Q: The target is a DUF1918 domain-containing protein from Actinomycetes, possibly just one domain of it: MNAHRGDEILLQPPGAGHPVRDGEVIGVDDPDGFPPYLVRWSDGRTTLLYPGPDAQVKHLHGCGSPPDPTQD

The starting binder is an antibody Fv: VH: QVQLQQPGAELVKPGASVRLSCKASGYTFTRSAIYWVRQRPGQGLQSIGGINPRNGKTNFNERFKTKATLTVDKSSSIAYLQLNSLTSEDSAVYYCTRSLKIEKIRLLDYWGQGTLVTVSA VL: DIQMTQTTSSLSASLGDRVTISCRASQDVSNNLNWYQQKPDGTVKLLIYYANNLHSGVSSRFSGSGSGTDYSLTIKNLEQEDIATYFCQQGKNLPYTFGGGTKLEIK

Structure prediction before any mutation:
């Protein structure tokens, strides 16, 4: 699993119809995007995520690209 | 599962050197720094220093600059702490721990079990 | 170096109690303050990071608070497994420095 700043994390248990939690990666120690990730969740909390099998990544700003400095 | 494996004990004589090992598993060894911490009997935790396994760069607590040497073996995923010119003041438990630096956050998220070093004549 | 002080070196409490352990830094650490549990067998685990964030897999009975130079760890509904020594640690400047520890005993 690889993620970078700006990517979305979705926590979706197997068989669930929709994610139970979503957030944005705001930091990662590894330059290749390996976990853990600093995630700002949609409820406003920020946590270190050690992803399990229910975690998925969406690359909202392009796959593997540097963050856009004008990023919303 | 992240694990840092250390030998349980080392018995050494005054004036000798010892090299303590810390074998990492459950993650890519070169992705995170290894930090070393000492605890003398009945006392708190004291930083020795850290090493970046990717490039071998180190940082040291000034008190340990001449006492300690930090190295890594990338191929075996082992970090080493070498202690020189041992005295009874060096008898302690020595921990390795994984150091993370993510944005403003600095922490030590996984710890070895510690190696008890006993310096005795 | 930033000095970390835990003025209470030991404390004794009963099962089910709520305890608070204090930690003071010699200068502002800007929430770069972590809490560790050391069990009697020497095992060390991260509990709280960045002042008030619960580490993955740690019981919600633990919480952290504070800012600037003054920080606290609170443990509620004490259980037998909470017998340990608790250390604060600043992560703002190298070398990282630790408080002297607070030993918790359950009577």
């Amino acid at each position: 699993m690889n993620a970078h700043r700006g990517d979305e994390i979705l926590l979706q248990p197997p068989g669930a119809g929709h994610p139970v939690r979503d957030g944005e990666v705001i930091g990662v120690d590894d330059p290749d995007g390996f976990p853990p990730y600093l995630v700002r969740w949609s409820d406003g909390r920020t946590t270190l995520l050690y992803p399990g099998p229910d975690a998925q990544v969406k690359h909202l700003h392009g796959c593997g690209s540097p963050p856009d400095p004008t990023q919303d | 599962q992240v694990q840092l494996q250390q030998p349980g004990a080392e018995l050494v004589k005054p004036g000798a050197s010892v090299r303590l090992s810390c074998k990492a598993s459950g993650y890519t060894f070169t992705r995170s720094a290894i930090y070393w911490v000492r605890q003398r009997p009945g006392q708190g935790l004291q930083s020795i220093g850290g090493i970046n396994p990717r490039n071998g760069k180190t940082n040291f607590n000034e008190r340990f600059k001449t006492k300690a040497t930090l190295t890594v073996d990338k191929s075996s995923s082992i970090a080493y702490l070498q202690l020189n010119s041992l005295t009874s003041e060096d008898s302690a438990v020595y921990y390795c721990t994984r150091s993370l630096k993510i944005e403003k956050i600095r922490l030590l998220d996984y710890w070895g079990q510690g190696t008890l070093v006993t310096v005795s004549a | 170096d930033i000095q970390m002080t835990q003025t209470t070196s030991s404390l004794s409490a009963s099962l089910g109690d709520r305890v608070t352990i204090s930690c003071r830094a010699s200068q502002d650490v800007s929430n770069n303050l972590n809490w560790y549990q050391q069990k009697p067998d020497g095992t060390v685990k991260l509990l709280i990071y960045y002042a008030n964030n619960l580490h993955s897999g740690v019981s919600s009975r633990f919480s952290g608070s504070g800012s600037g130079t003054d920080y606290s760890l609170t443990i509620k509904n004490l259980e037998q497994e909470d017998i340990a020594t608790y250390f604060c640690q600043q992560g703002k400047n190298l070398p990282y420095t630790f408080g002297g520890g607070t030993k918790l005993e359950i009577k």

Where is the site?

A: It spans strand residues Ile26, Gly27, Leu38 and Thr46 to Leu48, and loop residues Arg5, Val28 to Asp32, Phe34 to Pro36 and Tyr50. All structures and outcomes here are computed, not measured. H: and L: mark the binder's heavy and light chains, each numbered sequentially; unprefixed residues are the target's. Each step is compared with the incumbent, the best design so far.

Q: What does tyrosine in place of H:Ser32, in CDR-H1, do to binding?

A: It enhances predicted binding. The starting design has no reliable placement, whereas the tyrosine hydrogen-bonds to the Pro35 backbone and rests against Pro36. Its ring and longer reach probably help anchor this loop. This becomes the incumbent.

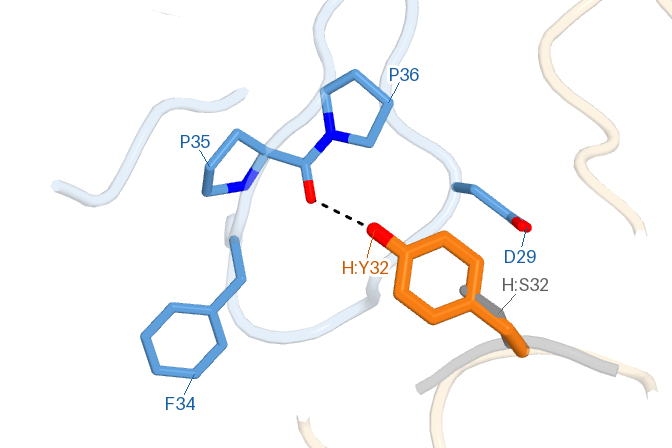
Tyrosine (orange) in place of H:Ser32 (gray), with target residues Asp29 and Phe34 to Pro36 in blue. Throughout, dashed lines are the polar contacts of just the one model drawn; some don't hold up in repeat predictions, and the text doesn't count them.

Q: Would you expect methionine in place of H:Leu100, in CDR-H3, to loosen the hold?

A: Yes, the predicted hold loosens greatly. Leucine nestles against Pro36 and Leu48; with methionine, the binder has no dependable placement. Both are hydrophobic, so leucine's compact, branched shape may matter. Leucine stays.

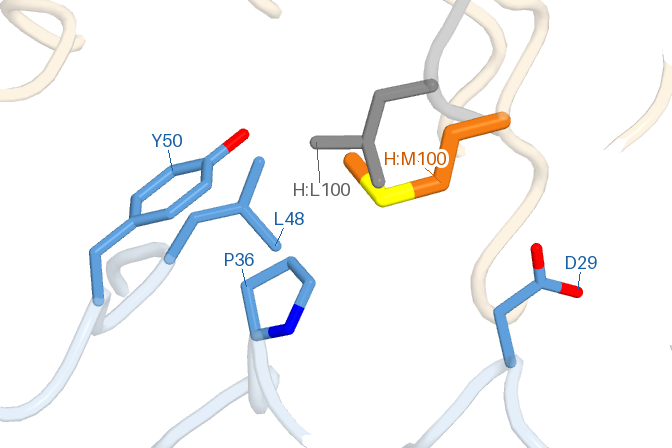
Methionine in place of H:Leu100, near Pro36 and Leu48.

Q: With phenylalanine in place of H:Leu100, is binding more or less avid?

A: Far less avid, the model suggests, and the docking is uncertain. A rigid ring may be too bulky for leucine's spot against Pro36 and Leu48. The incumbent stands.

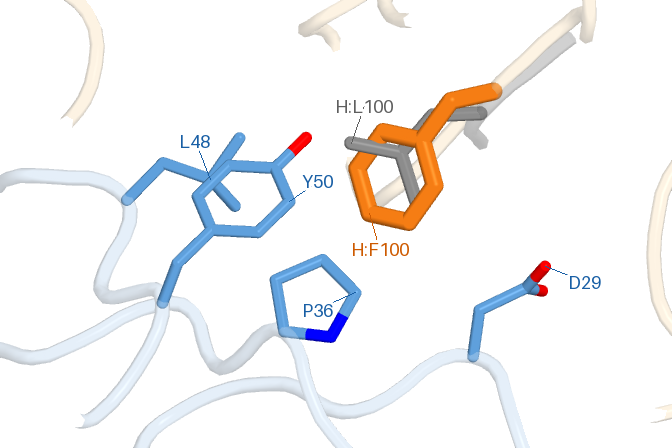
Phenylalanine in place of H:Leu100, near Pro36 and Leu48.

Q: Would threonine in place of H:Glu103, in CDR-H3, tighten or loosen the grip?

A: Loosen it, by prediction. Glutamate forms a salt bridge with Arg5 and lies against Leu38. Short, neutral threonine cannot pair charges, which may be why no clear binding position emerges. Glutamate stays.

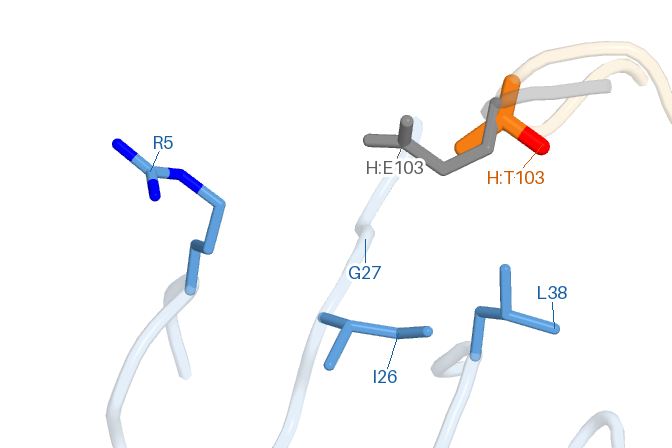
Threonine in place of H:Glu103, near Arg5 and Leu38.

Q: Where does arginine in place of H:Lys101, in CDR-H3, stand against the incumbent?

A: About level in predicted binding. Lysine only grazes Asp29, while arginine hydrogen-bonds to it through its own backbone. That bond needs no particular side chain, and the charge is unchanged. Lysine stays.

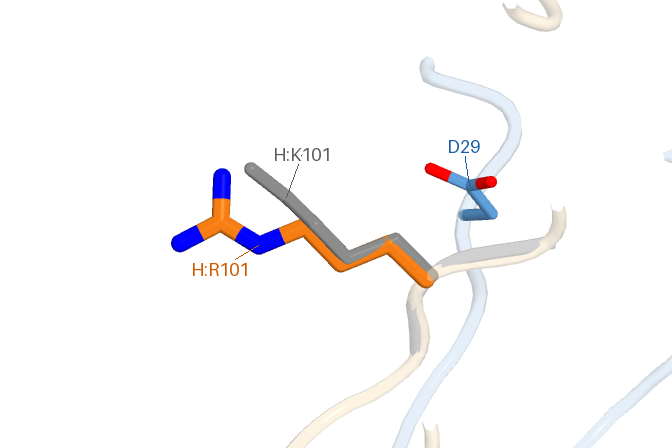
Arginine in place of H:Lys101, near Asp29.

Q: Summarise the effect of serine in place of H:Ile102, in CDR-H3.

A: Sharply reduced predicted binding. Isoleucine covers Gly27, Val28, Asp29 and Leu38, while the serine variant cannot be placed with confidence. A small polar side chain probably leaves that surface unfilled. Isoleucine stays.

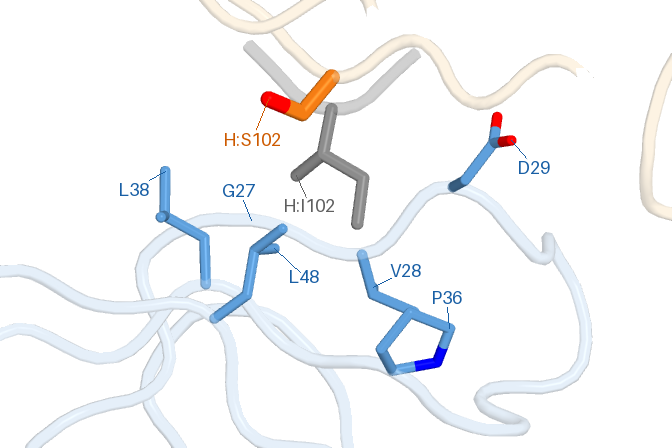
Serine in place of H:Ile102, overlaid on the earlier design's pose, near Gly27 to Asp29 and Leu38.

Q: Should isoleucine in place of H:Asp109, in CDR-H3, loosen the hold?

A: Yes, it is predicted to. Aspartate hydrogen-bonds to Tyr50, which isoleucine's hydrocarbon side chain cannot do, and the variant's position is uncertain. Aspartate stays.

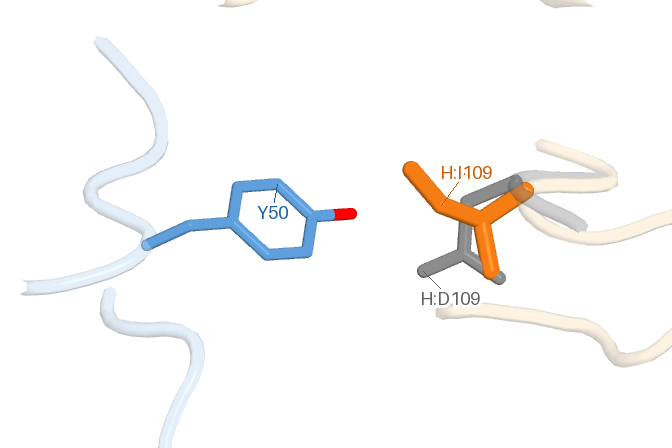
Isoleucine in place of H:Asp109, overlaid on the earlier design's pose, near Tyr50.

Q: After phenylalanine in place of L:Tyr49, in the framework, is binding more or less avid?

A: Less avid, in the model. Tyrosine leans on Leu48 and hydrogen-bonds to its backbone. Removing just the hydroxyl leaves the docking unresolved, suggesting that this bond matters. Tyrosine stays.

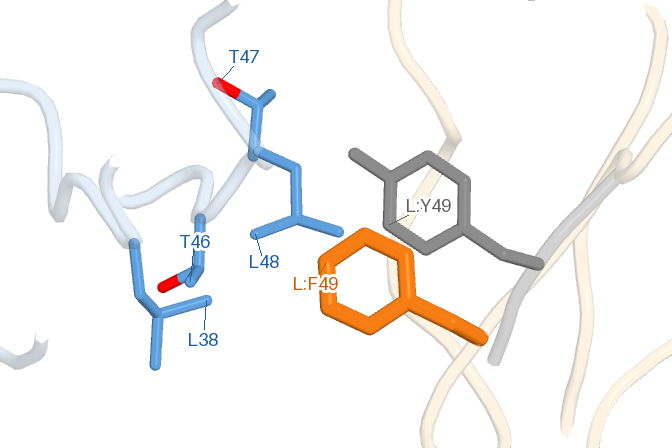
Phenylalanine in place of L:Tyr49, near Leu38 and Thr46 to Leu48.

Q: Would asparagine in place of H:Leu100 tighten or loosen the grip?

A: Loosen it greatly, by prediction, leaving no trustworthy placement. Asparagine is near leucine in size, but its polar amide probably suits Pro36 and Leu48 poorly. The incumbent stands.

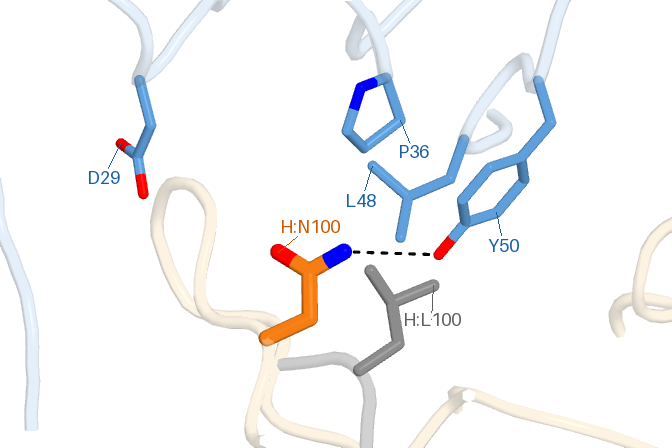
Asparagine in place of H:Leu100, near Pro36 and Leu48.

Q: Where does lysine in place of H:Leu100 stand?

A: Behind the incumbent in predicted binding, again without a settled position. Leucine's fit against Pro36 and Leu48 seems to need both its shape and its hydrophobicity. The contacts don't explain why lysine costs less than the earlier replacements here. Leucine stays.

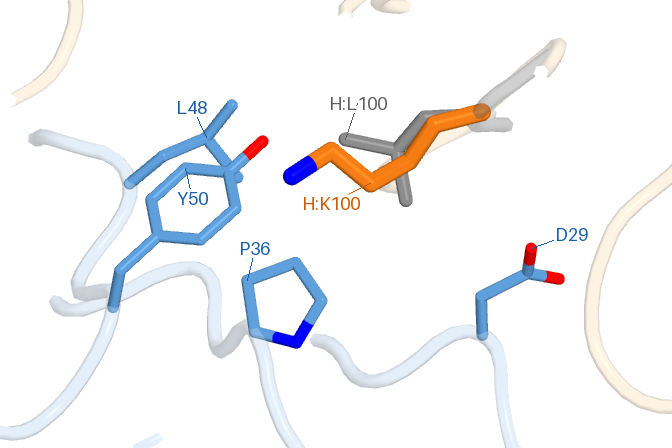
Lysine in place of H:Leu100, overlaid on the earlier design's pose, near Pro36 and Leu48.

Q: What does histidine in place of H:Arg31, in CDR-H1, do to binding?

A: It greatly enhances predicted binding. Arginine forms salt bridges with Asp30 and Asp32 and touches Phe34. Histidine instead hydrogen-bonds to Asp30 and lies along Asp30, Pro31 and Asp32, while H:Tyr32 trades contact with Pro36 for Asp29. A compact ring may fit this loop closely enough to outweigh the lost salt bridges. This becomes the incumbent.

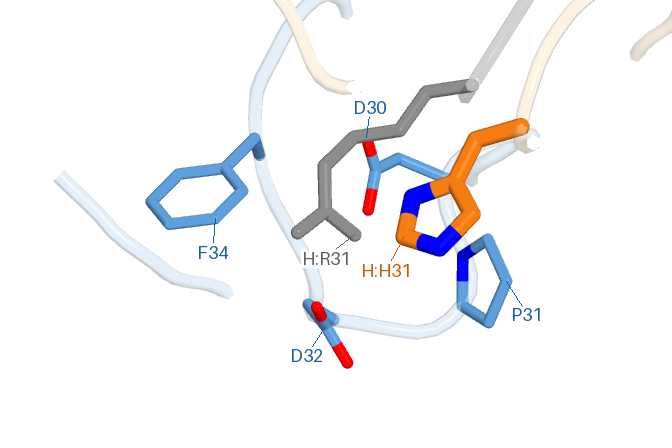
Histidine in place of H:Arg31, near Asp30 to Asp32 and Phe34.

Q: Would you expect isoleucine in place of L:Tyr49 to loosen the hold?

A: Yes, severely, according to the model, which finds no reliable docking. Isoleucine lacks both the hydroxyl that bonds to the Leu48 backbone and the ring that rests on that residue, so both probably contribute. Tyrosine stays.

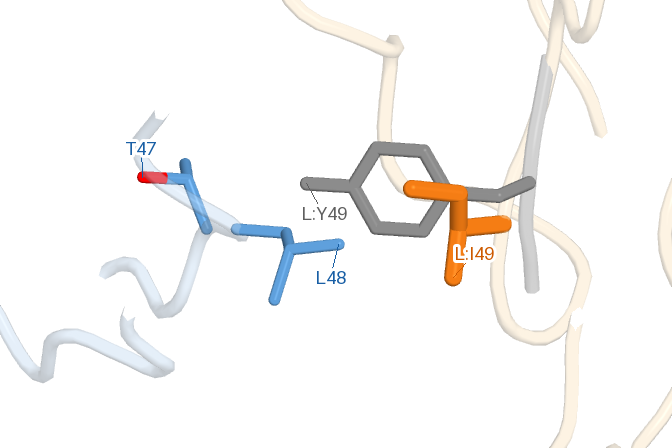
Isoleucine in place of L:Tyr49, near Thr47 and Leu48.

Q: With asparagine in place of H:Ala33, in CDR-H1, is binding more or less avid?

A: Apparently neither; predicted binding is about the same. Neither residue makes lasting contact with the target, so the amide seems to find no partner there. Alanine stays.

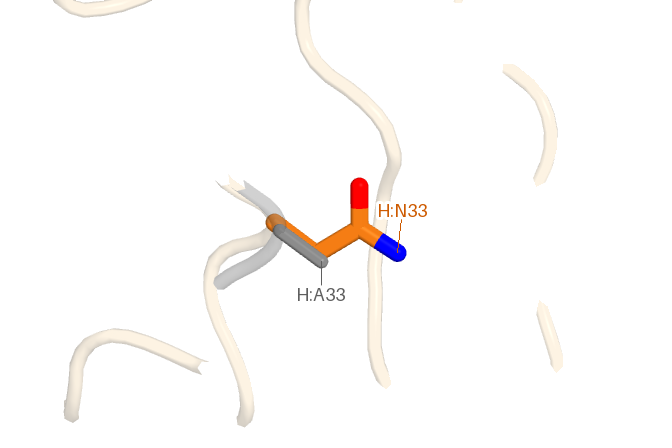
Asparagine in place of H:Ala33, with no target residue close enough to draw.

Q: Would leucine in place of H:Ser99, in CDR-H3, tighten or loosen the grip?

A: Tighten it, by prediction. Both residues merely brush Asp29, so the contacts don't explain the gain; leucine might steady the loop. This becomes the incumbent.

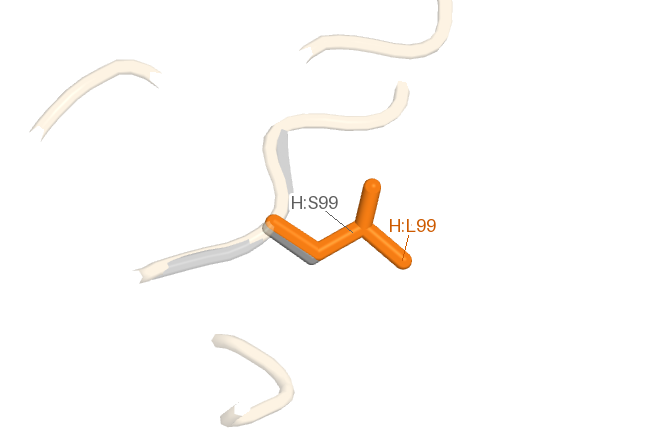
Leucine in place of H:Ser99, with no target residue close enough to draw.

Q: Where does tyrosine in place of L:His55, in CDR-L2, stand?

A: Behind the incumbent in predicted binding. Histidine sits against Tyr50. Tyrosine keeps that contact and adds a hydrogen bond, but H:Ile105 loses touch with Leu48, so the larger ring may shift the neighbouring packing. Histidine stays.

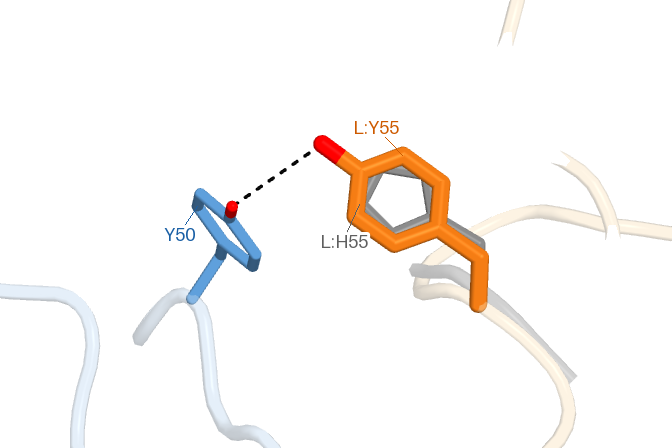
Tyrosine in place of L:His55, near Tyr50.

Q: Summarise the effect of phenylalanine in place of H:Leu108, in CDR-H3.

A: Enhanced predicted binding. Neither residue consistently touches the target, and H:Tyr32 loses its hydrogen bond to the Pro35 backbone. The contacts don't account for the gain, which may come from packing within the antibody. This becomes the incumbent.

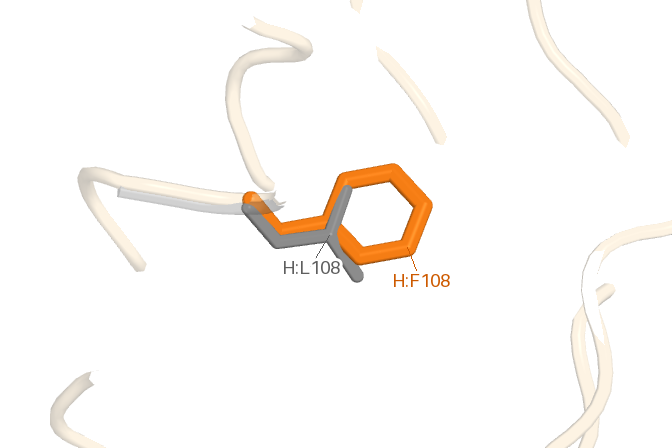
Phenylalanine in place of H:Leu108, with no target residue close enough to draw.

Q: Should phenylalanine in place of H:Asp109 loosen the hold?

A: Yes, the modelled hold loosens. The ring still touches Tyr50, but aspartate's hydrogen bond is gone. H:Ile105 loses Leu48 and L:Ser56 loses Tyr50, though H:Tyr32 gains a hydrogen bond to Asp30 and H:Lys101 meets Gln71 and Asp72. Together with the isoleucine result, this suggests Tyr50 needs a polar partner here. Aspartate stays.

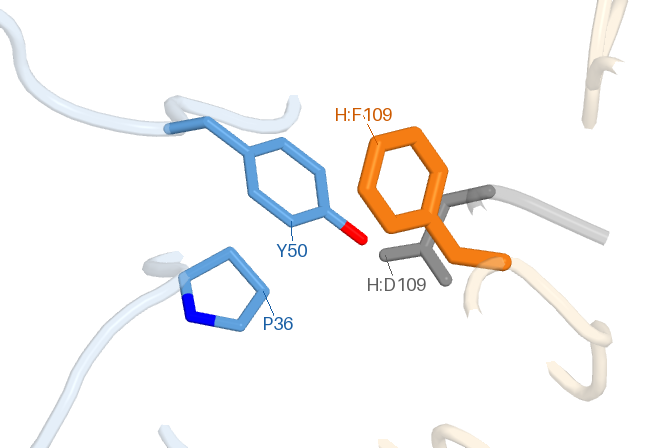
Phenylalanine in place of H:Asp109, near Pro36 and Tyr50.

Q: After leucine in place of H:Ile105, in CDR-H3, is binding more or less avid?

A: Neither, it seems; predicted binding hardly changes. Both isomers rest against Leu48, so the position of the branch appears unimportant. Isoleucine stays.

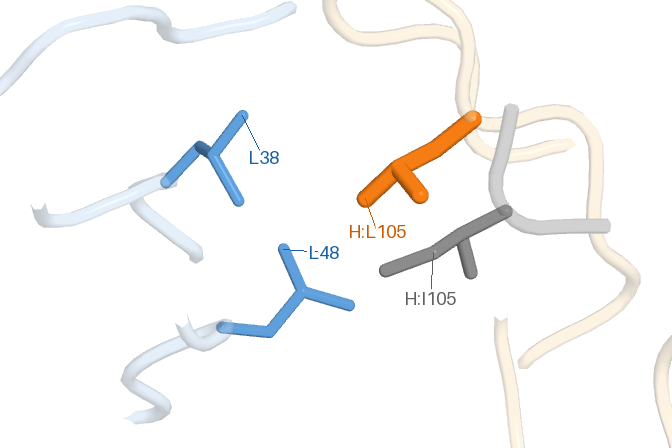
Leucine in place of H:Ile105, near Leu38 and Leu48.

Q: Which design is best overall?

A: The one carrying H:His31, H:Tyr32, H:Leu99 and H:Phe108. It is predicted to bind far better than the start, with moderate confidence in its interface.

Its sequence is: VH: QVQLQQPGAELVKPGASVRLSCKASGYTFTHYAIYWVRQRPGQGLQSIGGINPRNGKTNFNERFKTKATLTVDKSSSIAYLQLNSLTSEDSAVYYCTRLLKIEKIRLFDYWGQGTLVTVSA VL: DIQMTQTTSSLSASLGDRVTISCRASQDVSNNLNWYQQKPDGTVKLLIYYANNLHSGVSSRFSGSGSGTDYSLTIKNLEQEDIATYFCQQGKNLPYTFGGGTKLEIK

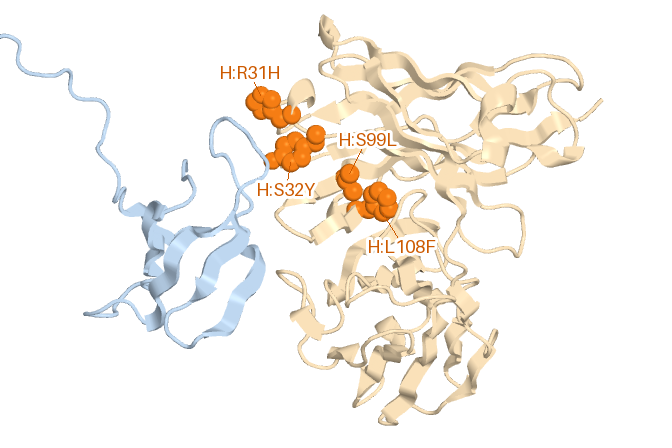
The whole final complex, with the target pale blue, the binder pale orange and side chains that differ from the start as orange spheres.

Q: What does this target want from a binder?

A: The predictions favor branched hydrophobic side chains in CDR-H3: H:Leu100 against Asp29, Pro36 and Leu48, H:Ile102 over Gly27 to Asp29 and Leu38, and isoleucine or leucine at H:105 against Leu48. Around them, they favor specific polar partners: H:Glu103 for Arg5, H:Asp109 for Tyr50, and L:Tyr49 for the Leu48 backbone. The H:Lys101 backbone bonds to Asp29, and H:Tyr110, L:His55 and L:Ser56 also flank Tyr50.

Along the loop from Asp29 to Asp32, they favor the rings of H:His31 and H:Tyr32. H:Leu99 and H:Phe108 also help, perhaps indirectly.

They argue against exchanging H:Leu100 even for methionine or phenylalanine, putting a small polar residue at H:102, or removing those polar partners. Nor is a new bond or a matching charge enough by itself: tyrosine at L:55 and arginine at H:31 both trail histidine in predicted binding.